# Mutating a nanobody against a Henriciella SRPBCC family protein

The target is an SRPBCC family protein from Henriciella: MTQHVIEDDFATLTAPTTLLIKRWLPGKRERVWDYLTDSDLRRKWLAAGDMAPTPGHKFTLTWRNDDLSPDAPAPEGKSGEHSLDSEIVTFDPPEKLEFRWGNGTVTFKLEQKGEKTLLTLTHTGIETRSGRVGISTGWHSHLDLLVSEVSGTERDAFWTKYEALNKIYEERVPA

The starting nanobody, numbered sequentially along its chain: EVQLVESGGGVVQPGGSLRLSCVASRIIYRLILMAWYRQTPGNQRDWLATILGETTIRYADSVKGRFTVSRDNAKNTVYLQMNSLRPEDTALYYCRDILGRYWGQGTLVTVSS

Folding the sequences together gives this model.
């Protein structure tokens, strides 16, 4: 039985502007893949937006984080909807999804490990320290919701976890 | 491995008080994000209170003014002080480590006249 270690849930920097974060998920890669690529499933933990399975396809991701946190208020300036115009770079089901994020790239890799899936997220091109803090906080908070959705377990309010994690990442991210 | 163990439940009359404890088997990130829930048969767990960071505590409206959360980091323990108990407070009470997504086994509180 693999022991869940909380420290392993934290994002780390693998290069000065590249972060890495991992999650163990129950079940097969194919099911986890649907939570990455299906707009209706992805909006339950991250953002809506239709993806075509074609490199070069342009699409919009739309966050409504208040919907993920019905019992906790957003921090000042974070309430409401925001969007990112993006482009598919790699669409290789059920193994690899990659899309543009500003000047950088977000890569999801899924590895089947027995009855569990290991999800690895890499996010490149995060040029400022404040960006690395915010993006680490966001991915950690969103990926914890993904774990709850895939596992069928109770969800914690997004903004509550975000608030605690932001303080932690302010300490953890190098100057 | 982290285990959360609740204790302090029991039978009490309406208007009475109980103090619940939740002890972690090892340090869970300085108890920075812990919560209390309760559950009645056939229902989802109901959120009661969250302790966040050093000083922030939030309560559900149903228990505000009657329940108080505190912690003792030296003992890896979070407490729930329950006062002015009512029959509708009868439930299995759980603590939760939100960062690690752990639940305890629960401690039963019965409020009966």

All structures and changes in binding described here are computed predictions, not measurements.

1. The first mutant changes Leu99 to Ser and Gly100 to Ser in the binder's CDR3. Leu99 rests on target Leu165, and the Gly100 backbone hydrogen-bonds to target His4. The predicted outcome for binding is a steep decline. No reliable pose emerges. Losing a hydrophobic side chain or crowding the glycine position could each be responsible.

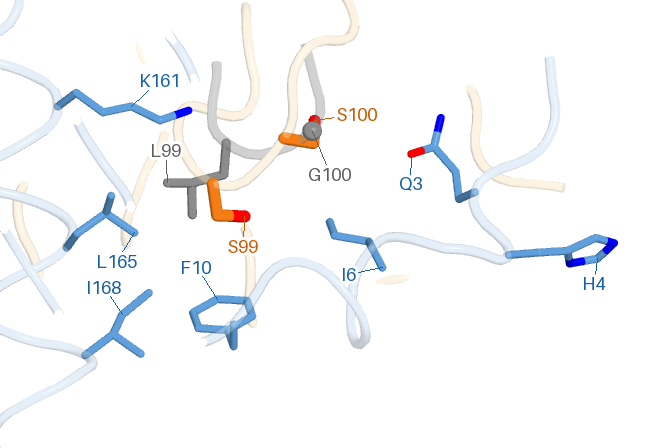
Leu99 to Ser and Gly100 to Ser near target His4 and Leu165, with old side chains gray, new ones orange and target residues blue. In every panel, a dashed line is a polar contact in that particular model; only those that persist from model to model count as bonds in the text.

2. Ile28 to Pro in CDR1 comes with Leu99 to Ile. Ile28 has no lasting contact, while Leu99 touches target Leu165. This mutant is predicted to bind better than the starting design, and both mutations carry forward. Pro28 meets target Ile6, and Ile99 spans target Leu165 and Ile168. The extra hydrophobic packing plausibly outweighs the salt bridges lost at binder Arg45 and Arg58.

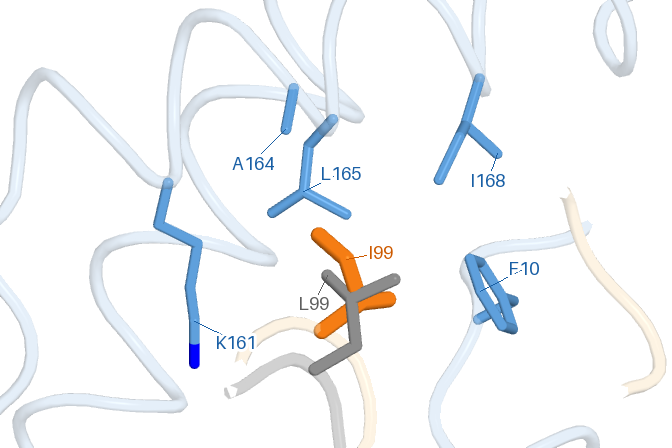
Leu99 to Ile beside target Leu165 and Ile168.

3. Next are Tyr29 to Met and Arg101 to Tyr. Tyr29 lies against target Ile6 and Phe10, while Arg101 hydrogen-bonds to target His4 and forms salt bridges with Asp9 and Asp144. Swapped into the best design so far, the pair severely impairs predicted binding. The model finds no convincing placement, perhaps because aromatic packing and charge pairing are removed together.

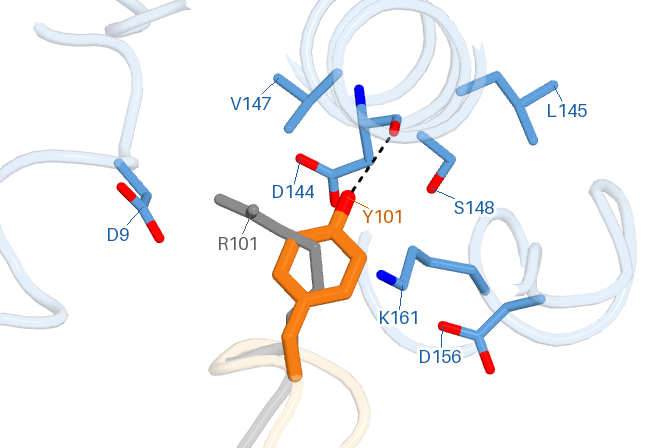
Arg101 to Tyr near target Asp9 and Asp144.

4. Tyr29 to Val and Arg30 to His alter neighbouring CDR1 residues, the first contacting target Ile6 and Phe10, the second paired with target Glu171. The result is a large loss of predicted affinity, with no dependable pose. Valine may be too short to replace the ring, although the histidine's share cannot be separated.

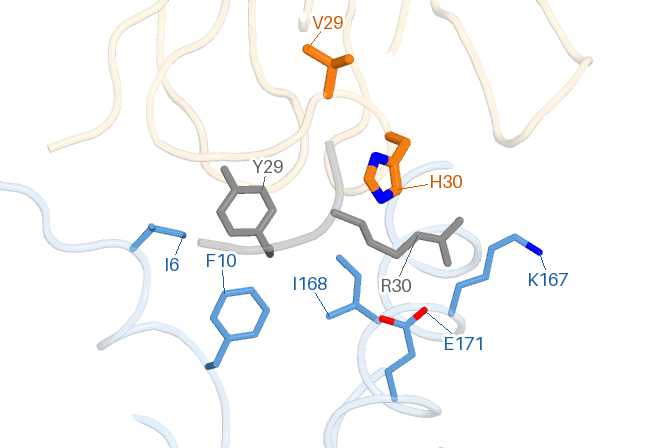
Tyr29 to Val and Arg30 to His, laid onto the earlier pose, near target Ile6, Phe10 and Glu171.

5. Leu33 to Glu accompanies Arg101 to Thr. Leu33 sits on Thr160, Lys161 and Ala164 of a target helix, and Arg101 pairs with target Asp9 and Asp144. Computed binding declines sharply, and the complex has no trustworthy pose. Burying a carboxylate against the helix and leaving the aspartates without their arginine could both be costly.

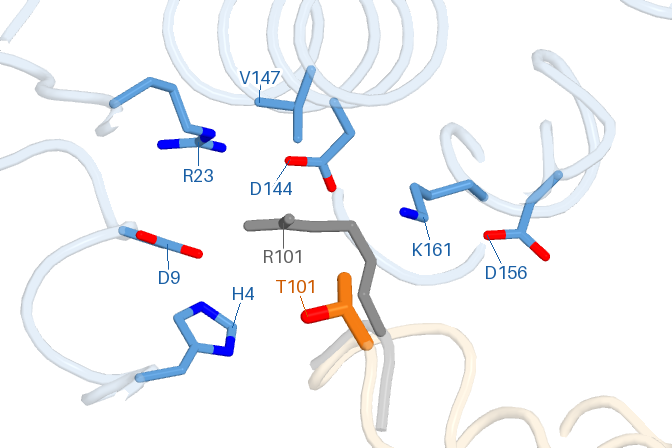
Arg101 to Thr, laid onto the earlier pose, near target Asp9 and Asp144.

6. This mutant carries Arg58 to Ser in CDR2 and Ile98 to Pro in CDR3. Arg58 reaches the target loop at Asp71 and Ala72; Ile98 touches target Asp156 and Lys161. It is expected to bind less well than the best design so far. Ser58 loses the loop, and Pro98 keeps a backbone hydrogen bond to Lys161 but no longer packs against it. Either loss could explain the decline.

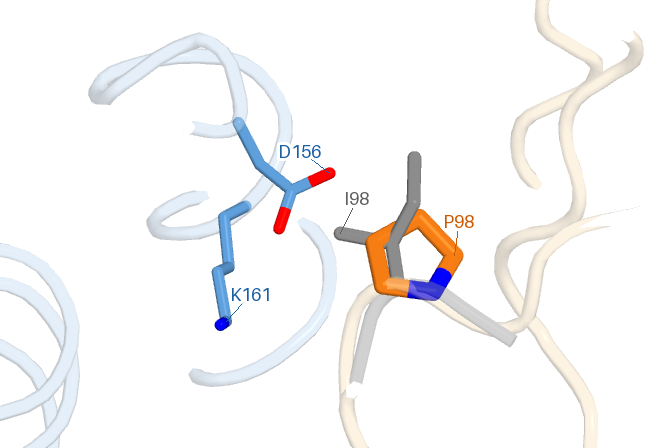
Ile98 to Pro beside target Asp156 and Lys161.

7. Pro28 to Thr replaces the binder residue resting on target Ile6. The mutation leaves predicted binding about the same, and proline stays. Thr28 only grazes target Glu7, so the Ile6 contact seems dispensable here. That hints that Ile99 contributed more to the gain in mutant 2.

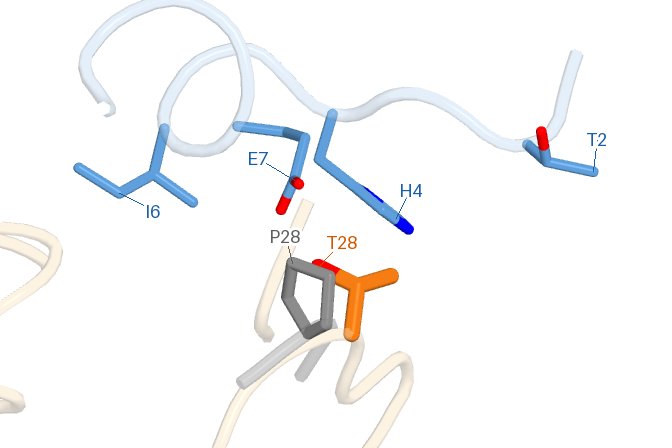
Pro28 to Thr near target Ile6 and Glu7.

8. Ile32 to Leu in CDR1 joins Thr56 to Asn in CDR2. Ile32 contacts target Ala164 and Lys167, whereas Thr56 has no steady partner. The pair brings a gain in predicted affinity, and both are kept. Leu32 adds target Ile168 to those contacts, while Asn56 merely brushes target Glu163. Better fit against the helix is the likelier cause, though neither mutation is tested alone.

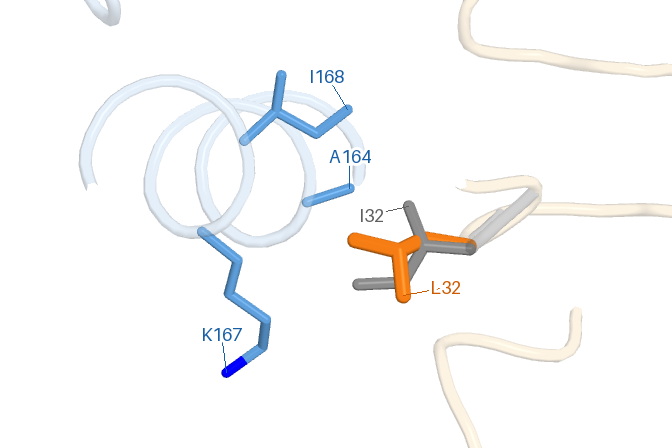
Ile32 to Leu against target Ala164, Lys167 and Ile168.

9. Leu32 to Phe puts an aromatic ring where leucine meets target Ala164, Lys167 and Ile168. The predicted outcome is a decline in binding. Phe32 makes no persistent contact, which suggests that this spot on the helix selects for shape as well as hydrophobicity.

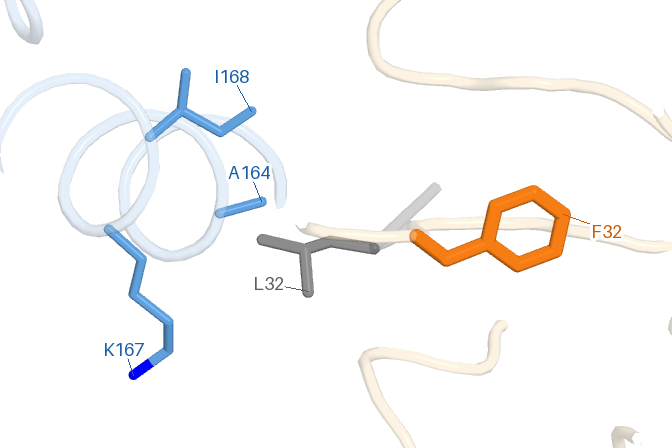
Leu32 to Phe near target Ala164, Lys167 and Ile168.

10. Arg30 to Lys and Arg101 to Ser replace the binder's partners for target Glu171 and for target Asp9 and Asp144, respectively. This mutant is predicted to hold the target less well than the best design so far. Lys30 just grazes target Ile168, and Ser101 hydrogen-bonds to target Lys161. That bond probably cannot make up for the missing salt bridges.

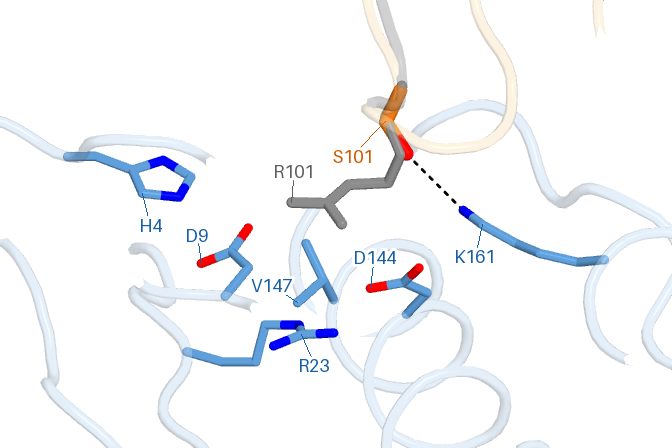
Arg101 to Ser among target Asp9, Asp144 and Lys161.

11. Arg30 to Gly removes the side chain that pairs with target Glu171. Introduced into the best design so far, it boosts predicted binding and carries forward. Gly30 has no stable contact, but binder Tyr29 gains target Ile168, and binder Tyr102 hydrogen-bonds to the backbone of target Ile6. Glycine may let CDR1 settle more favorably. The dispensable salt bridge also points toward the other mutations in mutants 4 and 10, without clearing histidine or lysine.

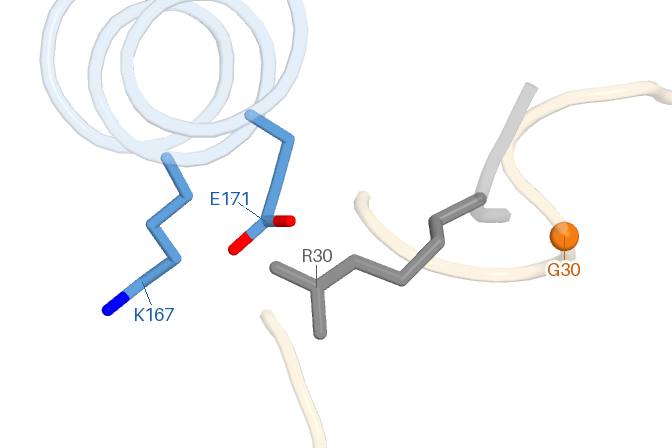
Arg30 to Gly near target Lys167 and Glu171.

12. Ile98 to Leu and Arg101 to His both fall in CDR3. Ile98 packs against target Asp156, with a backbone hydrogen bond to Lys161, and Arg101 bridges target Asp9 and Asp144. Predicted affinity falls. Leu98 keeps only the backbone bond, and His101 hydrogen-bonds to target Asp156 and Lys161. Binder Arg96 switches from target Asp156 to Glu154. A shorter, largely neutral histidine probably substitutes poorly for arginine, though Leu98 may contribute.

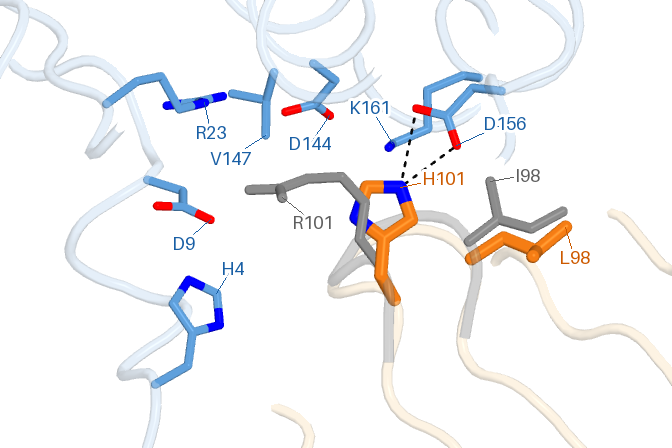
Ile98 to Leu and Arg101 to His near target Asp9, Asp144, Asp156 and Lys161.

13. Arg101 to Gly is made alone. The arginine pairs with target Asp9 and Asp144 but also lies near the like charges of target Arg23 and Lys161. The computed outcome is a large decline in binding. Gly101 holds no steady contact, so the arginine's salt bridges and packing apparently outweigh any repulsion, consistent with every earlier replacement here.

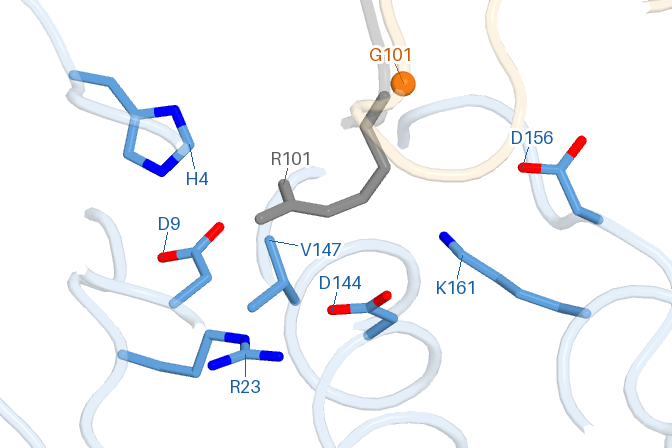
Arg101 to Gly among target Asp9, Arg23, Asp144 and Lys161.

14. Arg96 to Ser changes a CDR3 residue that lies along Glu154 and forms a salt bridge with Asp156, both in a target loop. The mutant is predicted to bind far worse than the best design so far. No credible pose remains, suggesting that this acidic loop needs a long, positively charged partner.

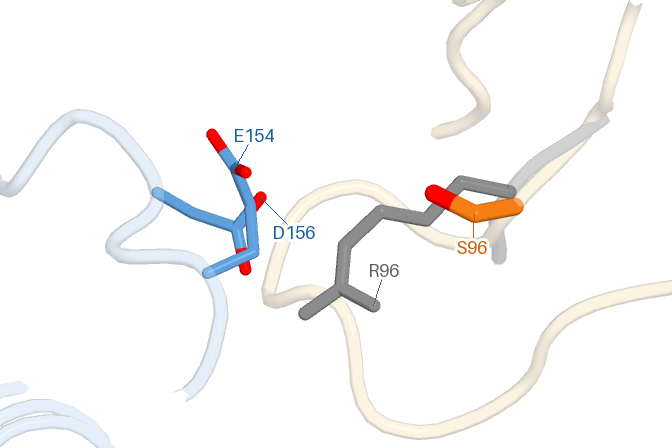
Arg96 to Ser, laid onto the earlier pose, near target Glu154 and Asp156.

15. Ile99 to Tyr enlarges a binder side chain now seated on target Ala164 and Ile168. Placed in the best design so far, it greatly impairs predicted binding, and the model cannot settle on a pose. Leucine and isoleucine both fit here, so tyrosine is probably too bulky or too polar at its tip.

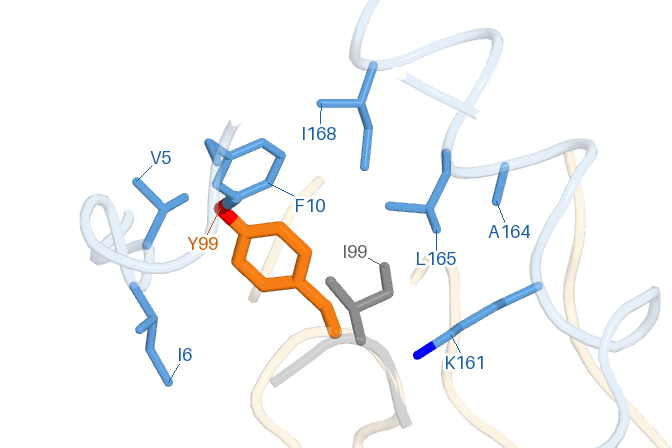
Ile99 to Tyr near target Ala164, Leu165 and Ile168.

16. Arg96 to Tyr is combined with Tyr102 to Met. Arg96 engages target Glu154 and Asp156, while Tyr102 packs against target Ile6 and hydrogen-bonds to its backbone. The predicted loss of affinity is large. Tyr96 scarcely reaches Asp156, Met102 keeps the packing without the hydrogen bond, and binder Tyr37 and Trp103 let go of Glu154. Given mutant 14, losing the arginine may be explanation enough.

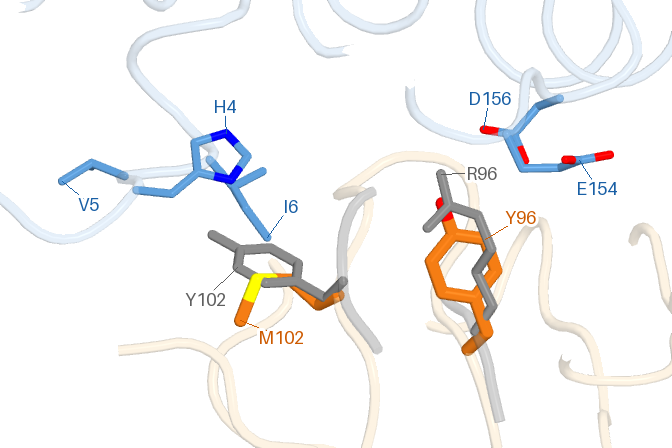
Arg96 to Tyr and Tyr102 to Met near target Ile6, Glu154 and Asp156.

17. Leu32 to Met comes with Gly100 to Ala. Leu32 covers target Ala164 and Ile168, and Gly100 lightly touches target His4 and Ile6. Predicted binding drops steeply. Met32 retains only Ala164, Ala100 packs against Ile6, and binder Tyr29 gains hydrogen bonds to target Glu7 and Arg172. The contacts do not explain so large a drop; CDR3 may need glycine's backbone freedom.

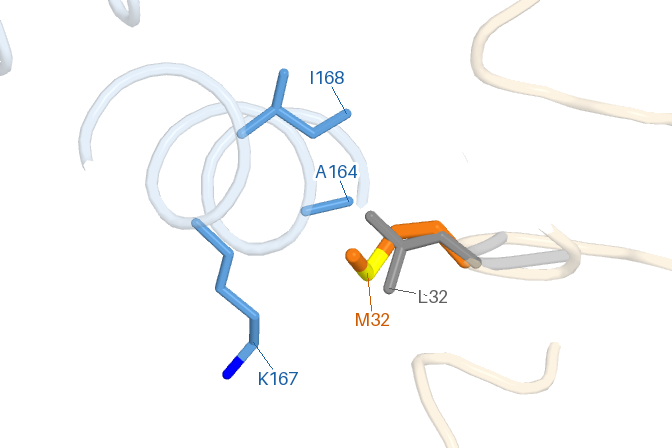
Leu32 to Met beside target Ala164, Lys167 and Ile168.

18. Arg96 to Asn and Gly100 to Trp replace the binder's partner for target Glu154 and Asp156, and the glycine skimming target His4 and Ile6. This mutant is expected to bind far more weakly than the best design so far. Asn96 finds no steady partner, Trp100 lies against Ile6, and the pose shifts, taking binder Tyr29 off target Ile6 and Phe10. Lost charge pairing and added bulk may both contribute.

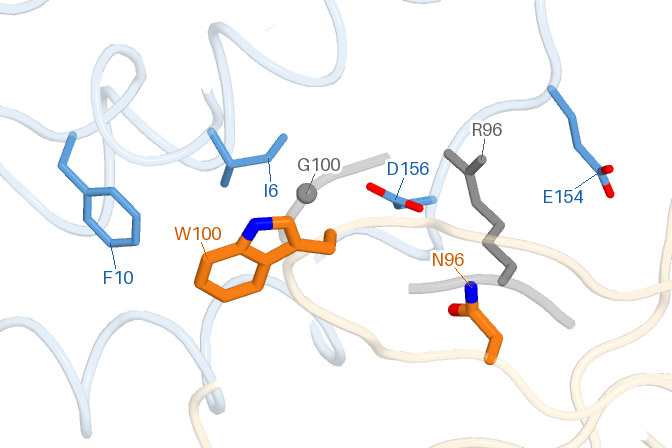
Arg96 to Asn and Gly100 to Trp near target Ile6, Phe10, Glu154 and Asp156.

The best design overall is mutant 11, which carries Ile28 to Pro, Arg30 to Gly, Ile32 to Leu, Thr56 to Asn and Leu99 to Ile. It is predicted to bind far better than the starting nanobody, with a confidently modelled interface.

Its sequence is: EVQLVESGGGVVQPGGSLRLSCVASRIPYGLLLMAWYRQTPGNQRDWLATILGETNIRYADSVKGRFTVSRDNAKNTVYLQMNSLRPEDTALYYCRDIIGRYWGQGTLVTVSS

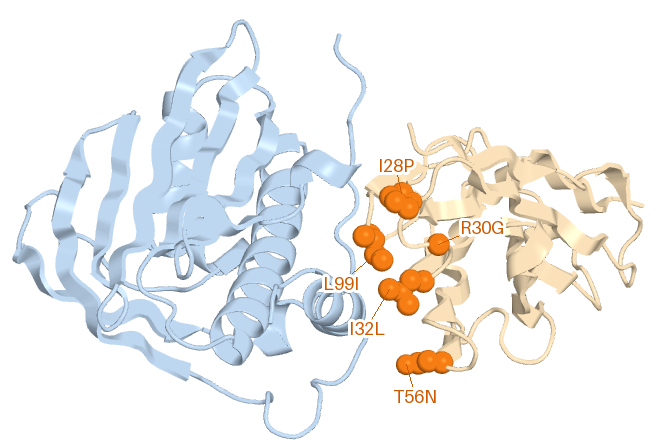
The whole final complex, with the target pale blue, the binder pale orange and side chains that differ from the start as orange spheres.

For this target, the predictions favor two binder arginines: Arg96 against target Glu154 and Asp156, and Arg101 against target Asp9 and Asp144. They also favor aliphatic side chains, Leu32, Leu33 and Ile99, along the target helix from Thr160 to Ile168. Binder Tyr29 and Tyr102 cover target Ile6, Ile98 meets target Asp156 and Lys161, and Gly100 seems best left without a side chain, although these positions and Leu33 were changed only in pairs. Binder position 28 accepts proline or threonine, and position 30 does better with glycine than with an arginine salt bridge. The changes to avoid are replacing Arg96 or Arg101, putting aromatic rings at 32 or 99, and probably shrinking Tyr29 or putting a charge at 33.